# Swapping side chains on a minibinder for a Pedobacter acetyltransferase

An arginine juts from a helix of a GNAT family N-acetyltransferase from Pedobacter, offering a binder both a positive charge and a hydrocarbon stem to lean on. The site around it mixes aromatic, aliphatic and charged side chains.

The target sequence: MAVQIEQIRYELTWRIRRDAMYPDAAYEVVQLKDDPNGLHFGLYAEDQLTAVVSLFDEDGIYQFRKFATIPKAQGKGYGTLLLNHIIDYTRQRTAKKIWCNARLSAIEFYTRFGFTAKGESFTKNDIDFVMMELQLDNKLEG

The starting design, a helical minibinder of 75 residues: QPLTEEEARRLFLEKLRDPRFRERFEEQSRRLGRENYRRQFERFWQRNWGLGDGDNIDLFVLEFLDSLERALRRQ

Predicted structure:
């Protein structure tokens, strides 16, 4: 099956965000104020938009947010493909690091890519999170 | 209330003529040609028409236009 990953218009992320993360919410809930300033990526499986993620750059430090796969397509490795894509993208732009707020249940997933947890966990809306980051400027000299 | 398929199709086709989308739609459909356009529309419609309610019709149109653009790149 053909899988393609492309930069997409930010509006295209909203249905995937809603369906995967907030299935009963109004579409305004899934929109980020900074969406127009972000870089948005879509993974197409069988030519259908299936997974999305959004990047926000502040001085070479990239946060990714709203990393979501439609429910019927979860567990098929699409998250791995998309995460590898954005890591490669930010590395080629000489990013210092890439990071996210990860649910505790996702720590092992991100750890496989070399992310490490930073700081203490925190709770938001009864879900536990921890910041996870991957350093990309490995040319630091001792 | 959920829309019937007929109501959804009518609203969708009407929205394609909205000034925000019309020029892009007309150019893409012209470049695809009538038969290829019809195949792309039917494929998209069969997979997705239940997603297009009144609250998200603009997004649904954007997804369709994205699918046409992708089809053009494959030609």
């Amino acid at each position: 099956m053909a899988v393609q990953i492309e930069q997409i218009r930010y509006e295209l992320t909203w249905r995937i965000r809603r369906d995967a993360m907030y299935p009963d919410a109004a579409y305004e809930v899934v929109q980020l104020k900074d969406d127009p300033n972000g870089l948005h990526f879509g993974l197409y499986a069988e030519d259908q938009l299936t997974a999305v993620v959004s990047l926000f750059d502040e001085d070479g430090i990239y946060q990714f947010r709203k990393f979501a796969t439609i429910p019927k397509a979860q567990g098929k490795g699409y998250g791995t493909l998309l995460l590898n894509h954005i890591i490669d993208y930010t590395r080629q732009r000489t990013a210092k690091k890439i990071w996210c707020n990860a649910r505790l249940s996702a720590i092992e997933f991100y750890t496989r890519f070399g992310f490490t947890a930073k700081g203490e966990s925190f709770t938001k809306n009864d879900i536990d999170f921890v910041m996870m980051e991957l350093q990309l400027d490995n040319k630091l000299e001792g | 209330q959920p829309l019937t398929e007929e109501e959804a199709r009518r609203l969708f086709l009407e929205k394609l003529r909205d000034p925000r989308f019309r020029e892009r739609f007309e150019e893409q459909s012209r470049r695809l040609g009538r038969e290829n356009y019809r195949r792309q529309f039917e494929r998209f419609w069969q997979r997705n028409w239940g997603l297009g309610d009144g609250d998200n019709i603009d997004l649904f149109v954007l997804e369709f236009l994205d699918s046409l653009e992708r089809a053009l790149r494959r030609q």

In each round, a script made one or two swaps in the best design so far, called the parent. All structures, and all verdicts on whether binding rose, fell or held steady, were computed rather than measured.

## Round 1: Leu62Ile and Glu63Thr

On the binder's fourth helix, Leu62 rested against target Glu11, while Glu63 lay along target Arg15 and formed a salt bridge with it. The variant ranked far lower and could not be placed reliably on the target. Threonine cannot supply the salt bridge, and both new residues branch near the backbone, which helices tend to disfavor. Either cost may have mattered.

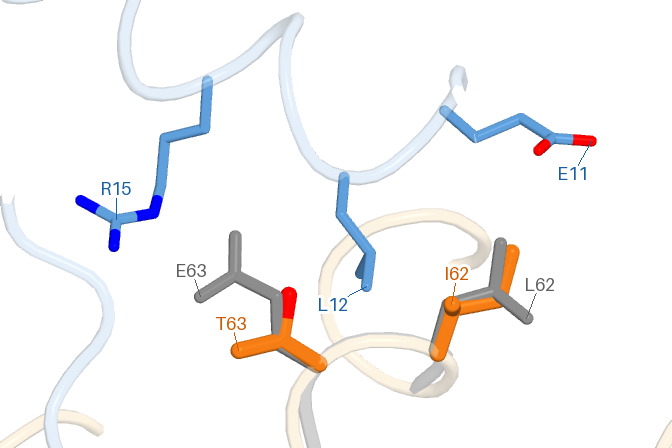
Leu62Ile and Glu63Thr laid onto the parent's pose, with old side chains in gray, new ones in orange, and target Glu11, Leu12 and Arg15 in blue. Only one of the repeated predictions is pictured each time, with dashes for its possible hydrogen bonds; the description keeps to bonds found in a majority of the models.

## Round 2: Asp55Glu and Arg70Lys

Asp55, in a binder loop, only grazed target Tyr27. Arg70, on the fourth helix, formed salt bridges with the target's Glu6 and Asp47, hydrogen-bonded to Gln4 and leaned on Tyr44. The predicted effect was strongly negative, and no dependable complex emerged. Lysine's single amino group probably could not serve as many partners as arginine's broad guanidinium, though the loop swap may share the blame.

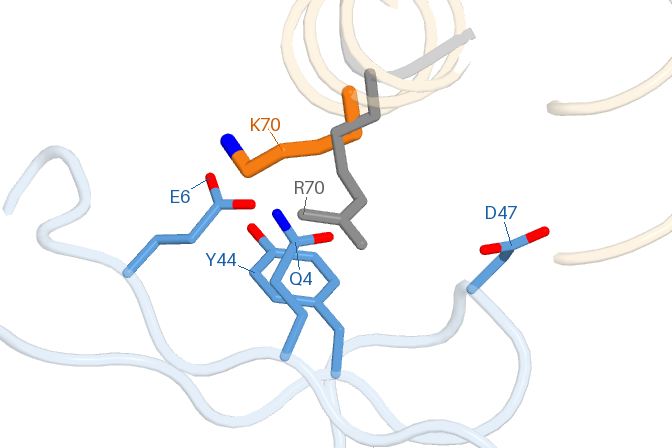
Arg70Lys with target Gln4, Glu6, Tyr44 and Asp47.

## Round 3: Asp66Ile

Asp66, also on the binder's fourth helix, touched target Leu12 and hydrogen-bonded to target Tyr44. Isoleucine was computed to be unfavorable, leaving the binding geometry uncertain. A greasy side chain might suit Leu12, but it cannot hydrogen-bond to the tyrosine, which plausibly mattered more.

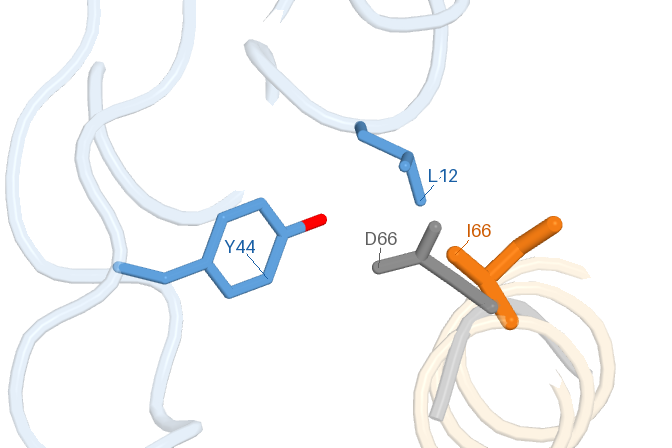
Asp66Ile beside target Leu12 and Tyr44.

## Round 4: Asp55Arg and Leu59Glu

Binder Asp55 brushed target Tyr27, and Leu59, on the fourth helix, nestled against the target's Trp14 and Tyr27. The modelled interface deteriorated sharply, with no clear docking arrangement. Putting a carboxylate against two aromatic rings was probably costly, and the loop's new arginine may have been repelled by the target's own arginines.

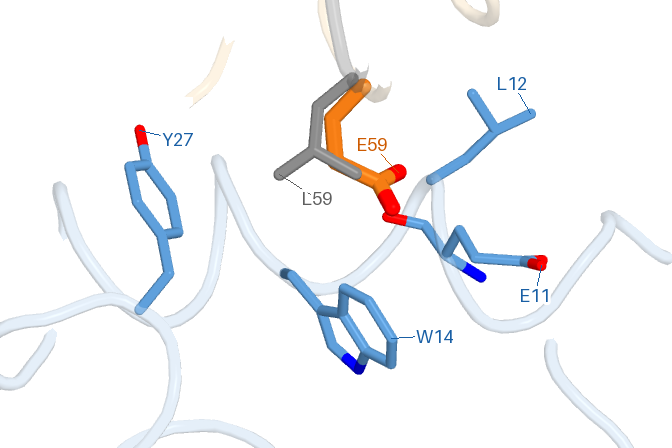
Leu59Glu laid onto the parent's pose, with target Glu11, Leu12, Trp14 and Tyr27.

## Round 5: Arg47Lys and Leu59Phe

Arg47, on the binder's third helix, hydrogen-bonded to target Gln48 and the backbone of target Glu46. Leu59 lay against the target's Trp14 and Tyr27. The predicted effect was about neutral, so the parent stayed.

Lys47 kept only the backbone bond, Phe59 met the same two rings, and binder Arg74 lost its salt bridge to target Asp47. Position 59 apparently had room for a larger hydrophobic residue.

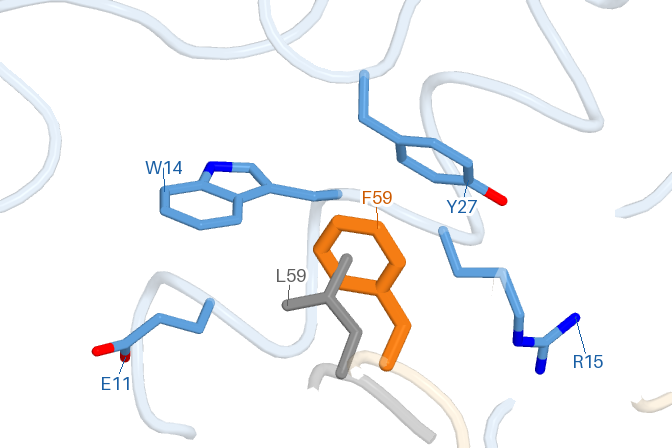
Leu59Phe with target Glu11, Trp14, Arg15 and Tyr27.

## Round 6: Arg43Leu and Arg73Leu

Both binder arginines made salt bridges, Arg43 from the third helix to target Asp47 and Arg73 from the fourth to target Glu6. The swaps were expected to reduce affinity greatly, and gave no trustworthy placement. Leucine offers these acids no countercharge, a likely explanation, although neither swap was tested alone.

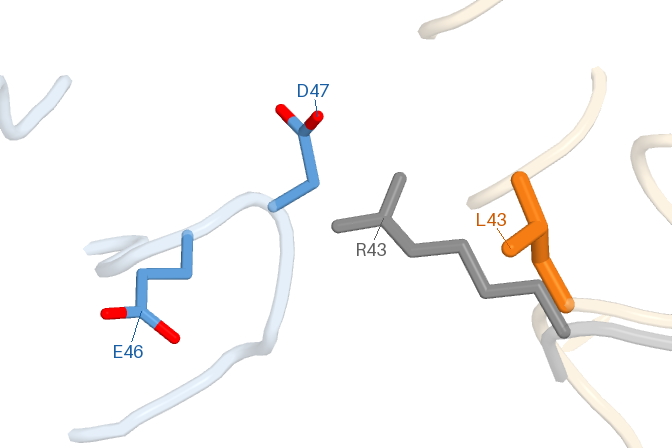
Arg43Leu near target Glu46 and Asp47.

## Round 7: Asp66Asn

Binder Asp66, the partner of target Leu12 and Tyr44, was replaced by its amide. This design ranked higher and became the parent.

Asn66 preserved both contacts, and binder Arg43 now also pressed against target Asp47. Asparagine retains aspartate's size and can still hydrogen-bond, so the benefit may have come from removing a negative charge near target Glu6.

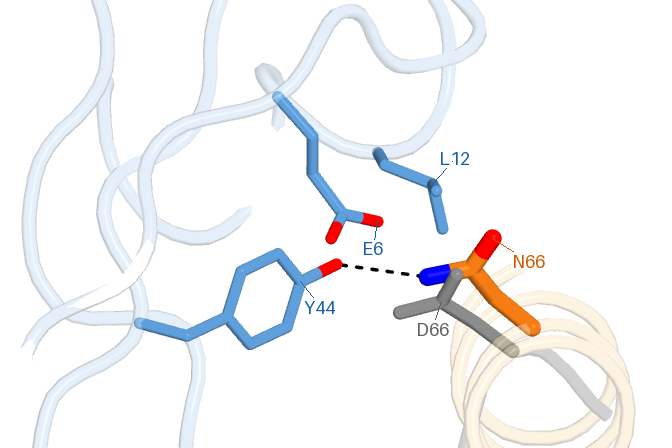
Asp66Asn with target Glu6, Leu12 and Tyr44.

## Round 8: Arg47Lys and Leu62Tyr

In this parent, Arg47 hydrogen-bonded to the backbone of target Glu46, and Leu62 touched target Glu11. The pair was computed to be highly unfavorable, and the binder's position was unresolved. Since Lys47 had been tolerated in round 5, albeit in different company, suspicion fell mainly on the bulky tyrosine.

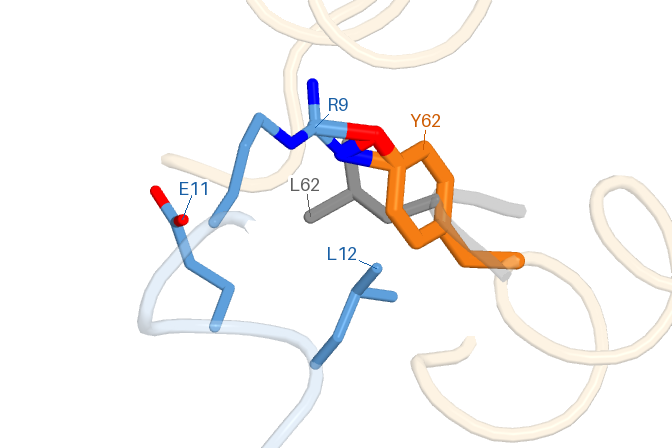
Leu62Tyr with target Arg9, Glu11 and Leu12.

## Round 9: Leu51Lys and Asp53Pro

In the binder's loop, Leu51 leaned on target Arg15, while Asp53 had no lasting contact with the target. The modelled interface improved, and both swaps were carried forward.

Neither new residue held on to the target, but binder Asp55 gained a salt bridge to target Arg18 and a hydrogen bond to target Tyr27. Binder Leu59 traded target Trp14 for Glu11, and binder Asn48 lost its hydrogen bond to target Gln48. Proline may have stiffened the loop in a shape that presented Asp55 better, but its contribution could not be separated from the lysine's.

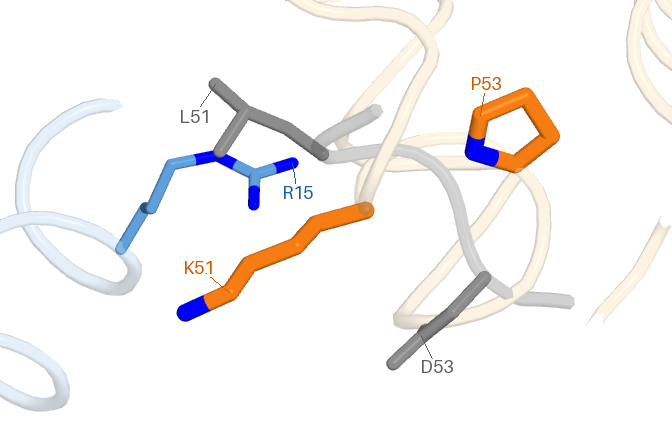
Leu51Lys and Asp53Pro with target Arg15.

## Round 10: Arg47Gln and Arg70Met

Binder Arg47 touched target Gln48 and bonded to the Glu46 backbone, while Arg70 engaged the target's Gln4, Glu6, Tyr44 and Asp47. The variant ranked lower.

Gln47 scarcely reached Gln48. Met70 lay against the arginine's old partners, with a backbone hydrogen bond to Gln4, but made no salt bridges. New contacts appeared along the third helix, while binder Asp55 lost its bonds to target Arg18 and Tyr27. Filling the space at position 70 was probably no substitute for charge.

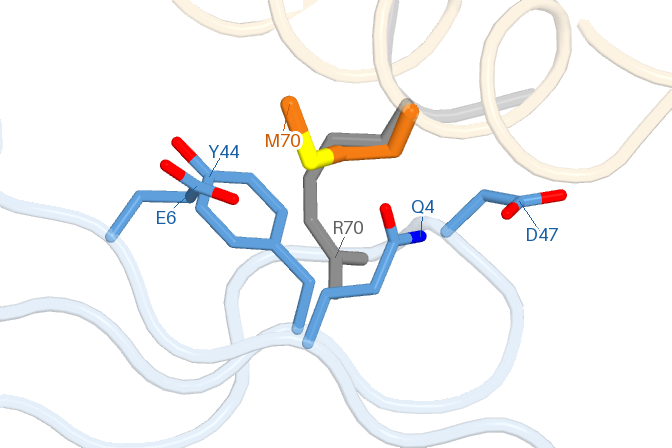
Arg70Met with target Gln4, Glu6, Tyr44 and Asp47, the parent laid onto the new pose.

## Round 11: Asp55Glu

Binder Asp55 now paired with target Arg18, and both hydrogen-bonded to and rested on target Tyr27. Lengthening it by one carbon had a negative predicted effect.

Glu55 kept both polar links and added a salt bridge to target Arg15, but no longer lay against Tyr27. The shorter acid's snug fit may have been worth more than the extra bridge.

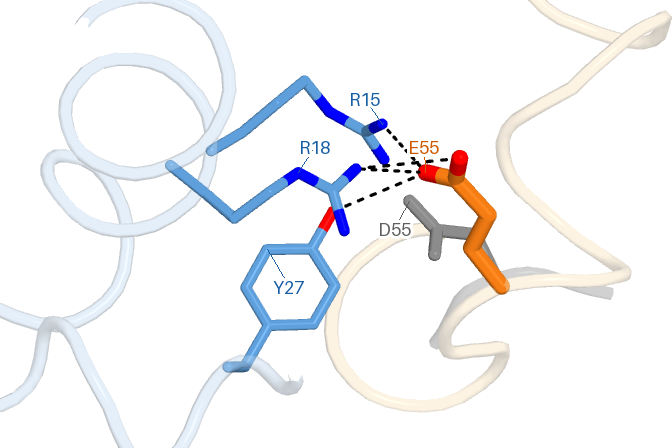
Asp55Glu with target Arg15, Arg18 and Tyr27.

## Round 12: Asp55Asn

The same binder aspartate, still engaging target Arg18 and Tyr27, became an amide. A large reduction in affinity was predicted, with no convincing bound arrangement. Asparagine cannot form a salt bridge, so charge seemed important here. The same swap had been favorable at position 66, near a target acid, whereas this position faced arginines.

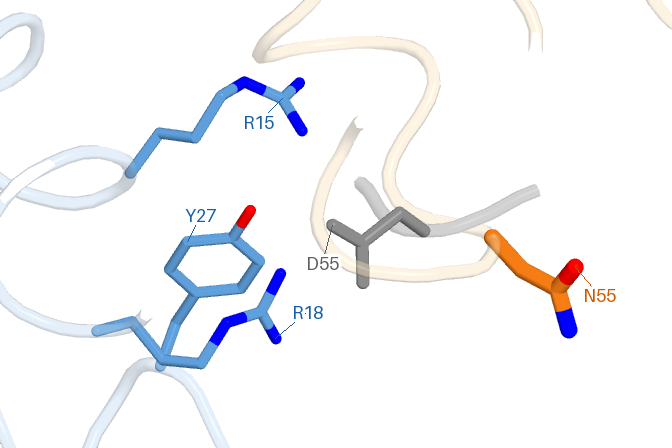
Asp55Asn laid onto the parent's pose, with target Arg15, Arg18 and Tyr27.

## Round 13: Leu62Phe and Asn66Glu

Binder Leu62 sat against target Glu11, and Asn66 touched target Leu12 while bonding to Tyr44. With these swaps, the modelled interface deteriorated.

Phe62 spread across the target's Arg9, Glu11 and Leu12. Glu66 stayed on Leu12 and bridged to Arg9, but gave up Tyr44. Elsewhere, binder Arg43 and Leu59 gained contacts, while Asp55 lost its hydrogen bond to target Tyr27. The broken bonds to the tyrosines may have outweighed the additions.

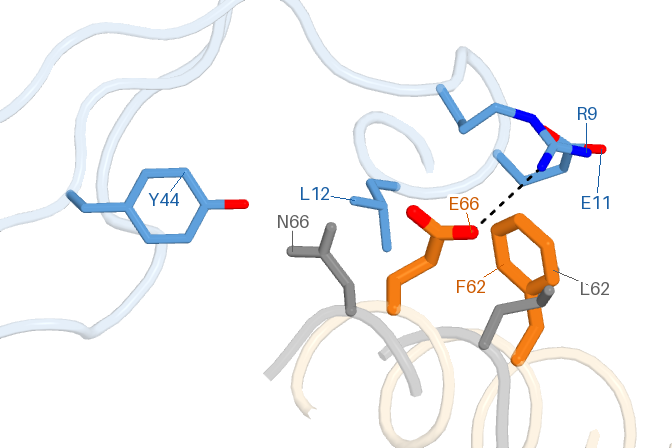
Leu62Phe and Asn66Glu with target Arg9, Glu11, Leu12 and Tyr44.

## Round 14: Arg10Ala and Phe25His

Arg10 and Phe25, on the binder's first and second helices, made no consistent contact with the target. The combination was computed to be favorable and became the parent. Neither replacement engaged the target, so their contacts did not explain the gain.

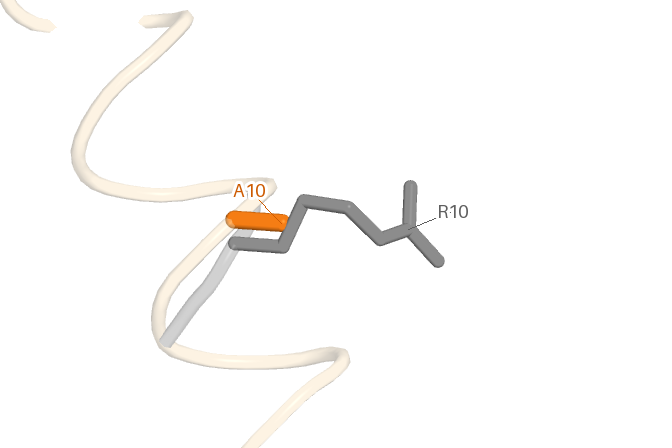
Arg10Ala, with no target residue close enough to draw.

## Round 15: Arg34Pro and Asp55Glu

Arg34, on the binder's third helix, had no regular target partner. Asp55 by now bridged to both target Arg15 and Arg18 while holding Tyr27. The variant ranked far lower.

Pro34 also lacked a partner. Glu55 retained the Arg18 bridge, lost Arg15 and Tyr27, and approached the like-charged target Asp19. Binder Arg43 and Leu59 lost some packing too. Proline may have distorted the helix, compounding a poor fit in the loop.

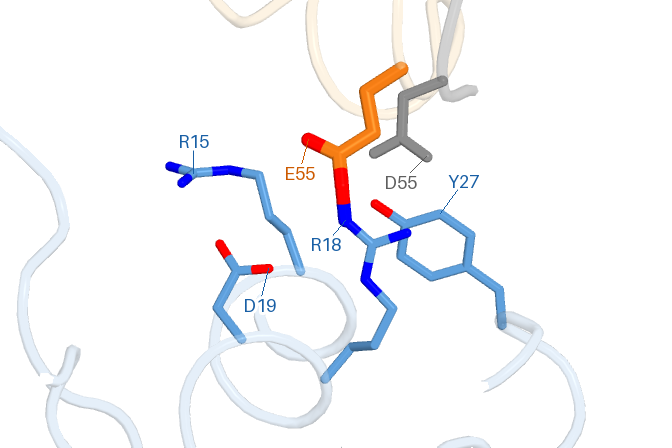
Asp55Glu with target Arg15, Arg18, Asp19 and Tyr27.

## Round 16: Asp55Glu and Ser67Gln

Binder Asp55 again started out against target Arg15, Arg18 and Tyr27, while Ser67, on the fourth helix, had no stable target contact. The predicted effect was negative.

Gln67 found no partner. Glu55 kept the Arg18 bridge and Tyr27 hydrogen bond, but lost the Arg15 bridge and its seat on the ring, and binder Leu59 slipped off Arg15. As in round 11, glutamate was probably too long.

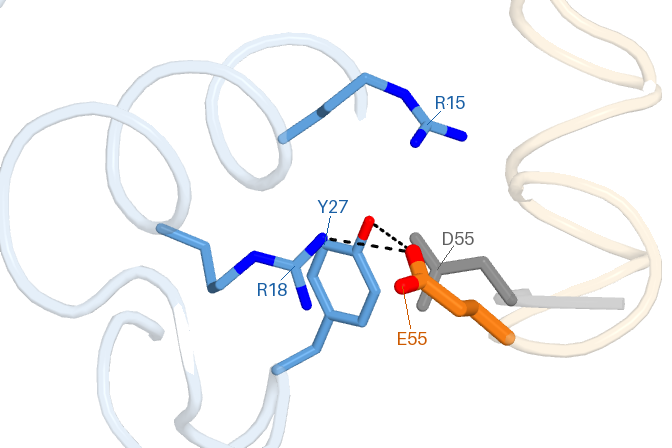
Asp55Glu beside target Arg15, Arg18 and Tyr27.

## The design with Arg10Ala, Phe25His, Leu51Lys, Asp53Pro and Asp66Asn

The best design came from round 14 and included the swaps from rounds 7 and 9. It ranked far higher than the start, and its interface was predicted with confidence.

Its sequence: QPLTEEEARALFLEKLRDPRFRERHEEQSRRLGRENYRRQFERFWQRNWGKGPGDNIDLFVLEFLNSLERALRRQ

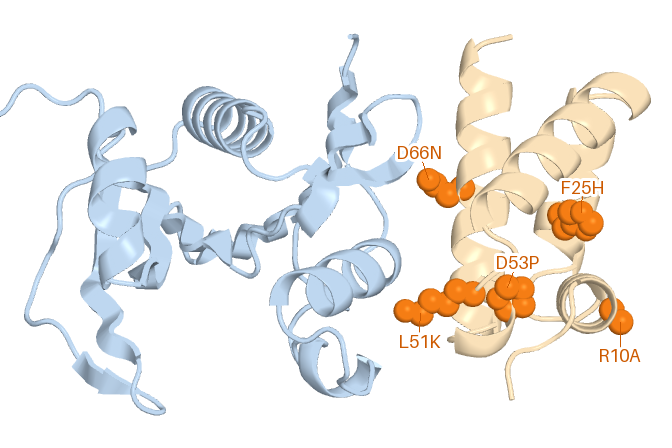
The final complex, with the target in pale blue, the binder in pale orange and the side chains that differ from the start as orange spheres.

## What this target wants

The predictions favored positive charge facing the target's Glu6 and Asp47, supplied by binder Arg43, Arg70, Arg73 and Arg74. Arg70 also reached target Gln4 and Tyr44. Variants replacing Arg70, or Arg43 and Arg73, ranked lower, though always as double swaps.

Facing target Arg15 and Arg18, they favored acids: binder Glu63 and especially Asp55, which also fitted against target Tyr27. Single swaps suggested that position 55 needs both negative charge and a short side chain. At position 66, they preferred a small, neutral amide able to hydrogen-bond to target Tyr44.

Between these charged regions, they favored hydrophobic residues at binder positions 59 and 62, covering target Glu11, Arg15 and Tyr27. Leucine suited both, and phenylalanine appeared tolerable at 59. On the weaker evidence of paired swaps, the things to avoid were an acid at 59, aromatic or beta-branched residues at 62, and proline at 34 in the third helix.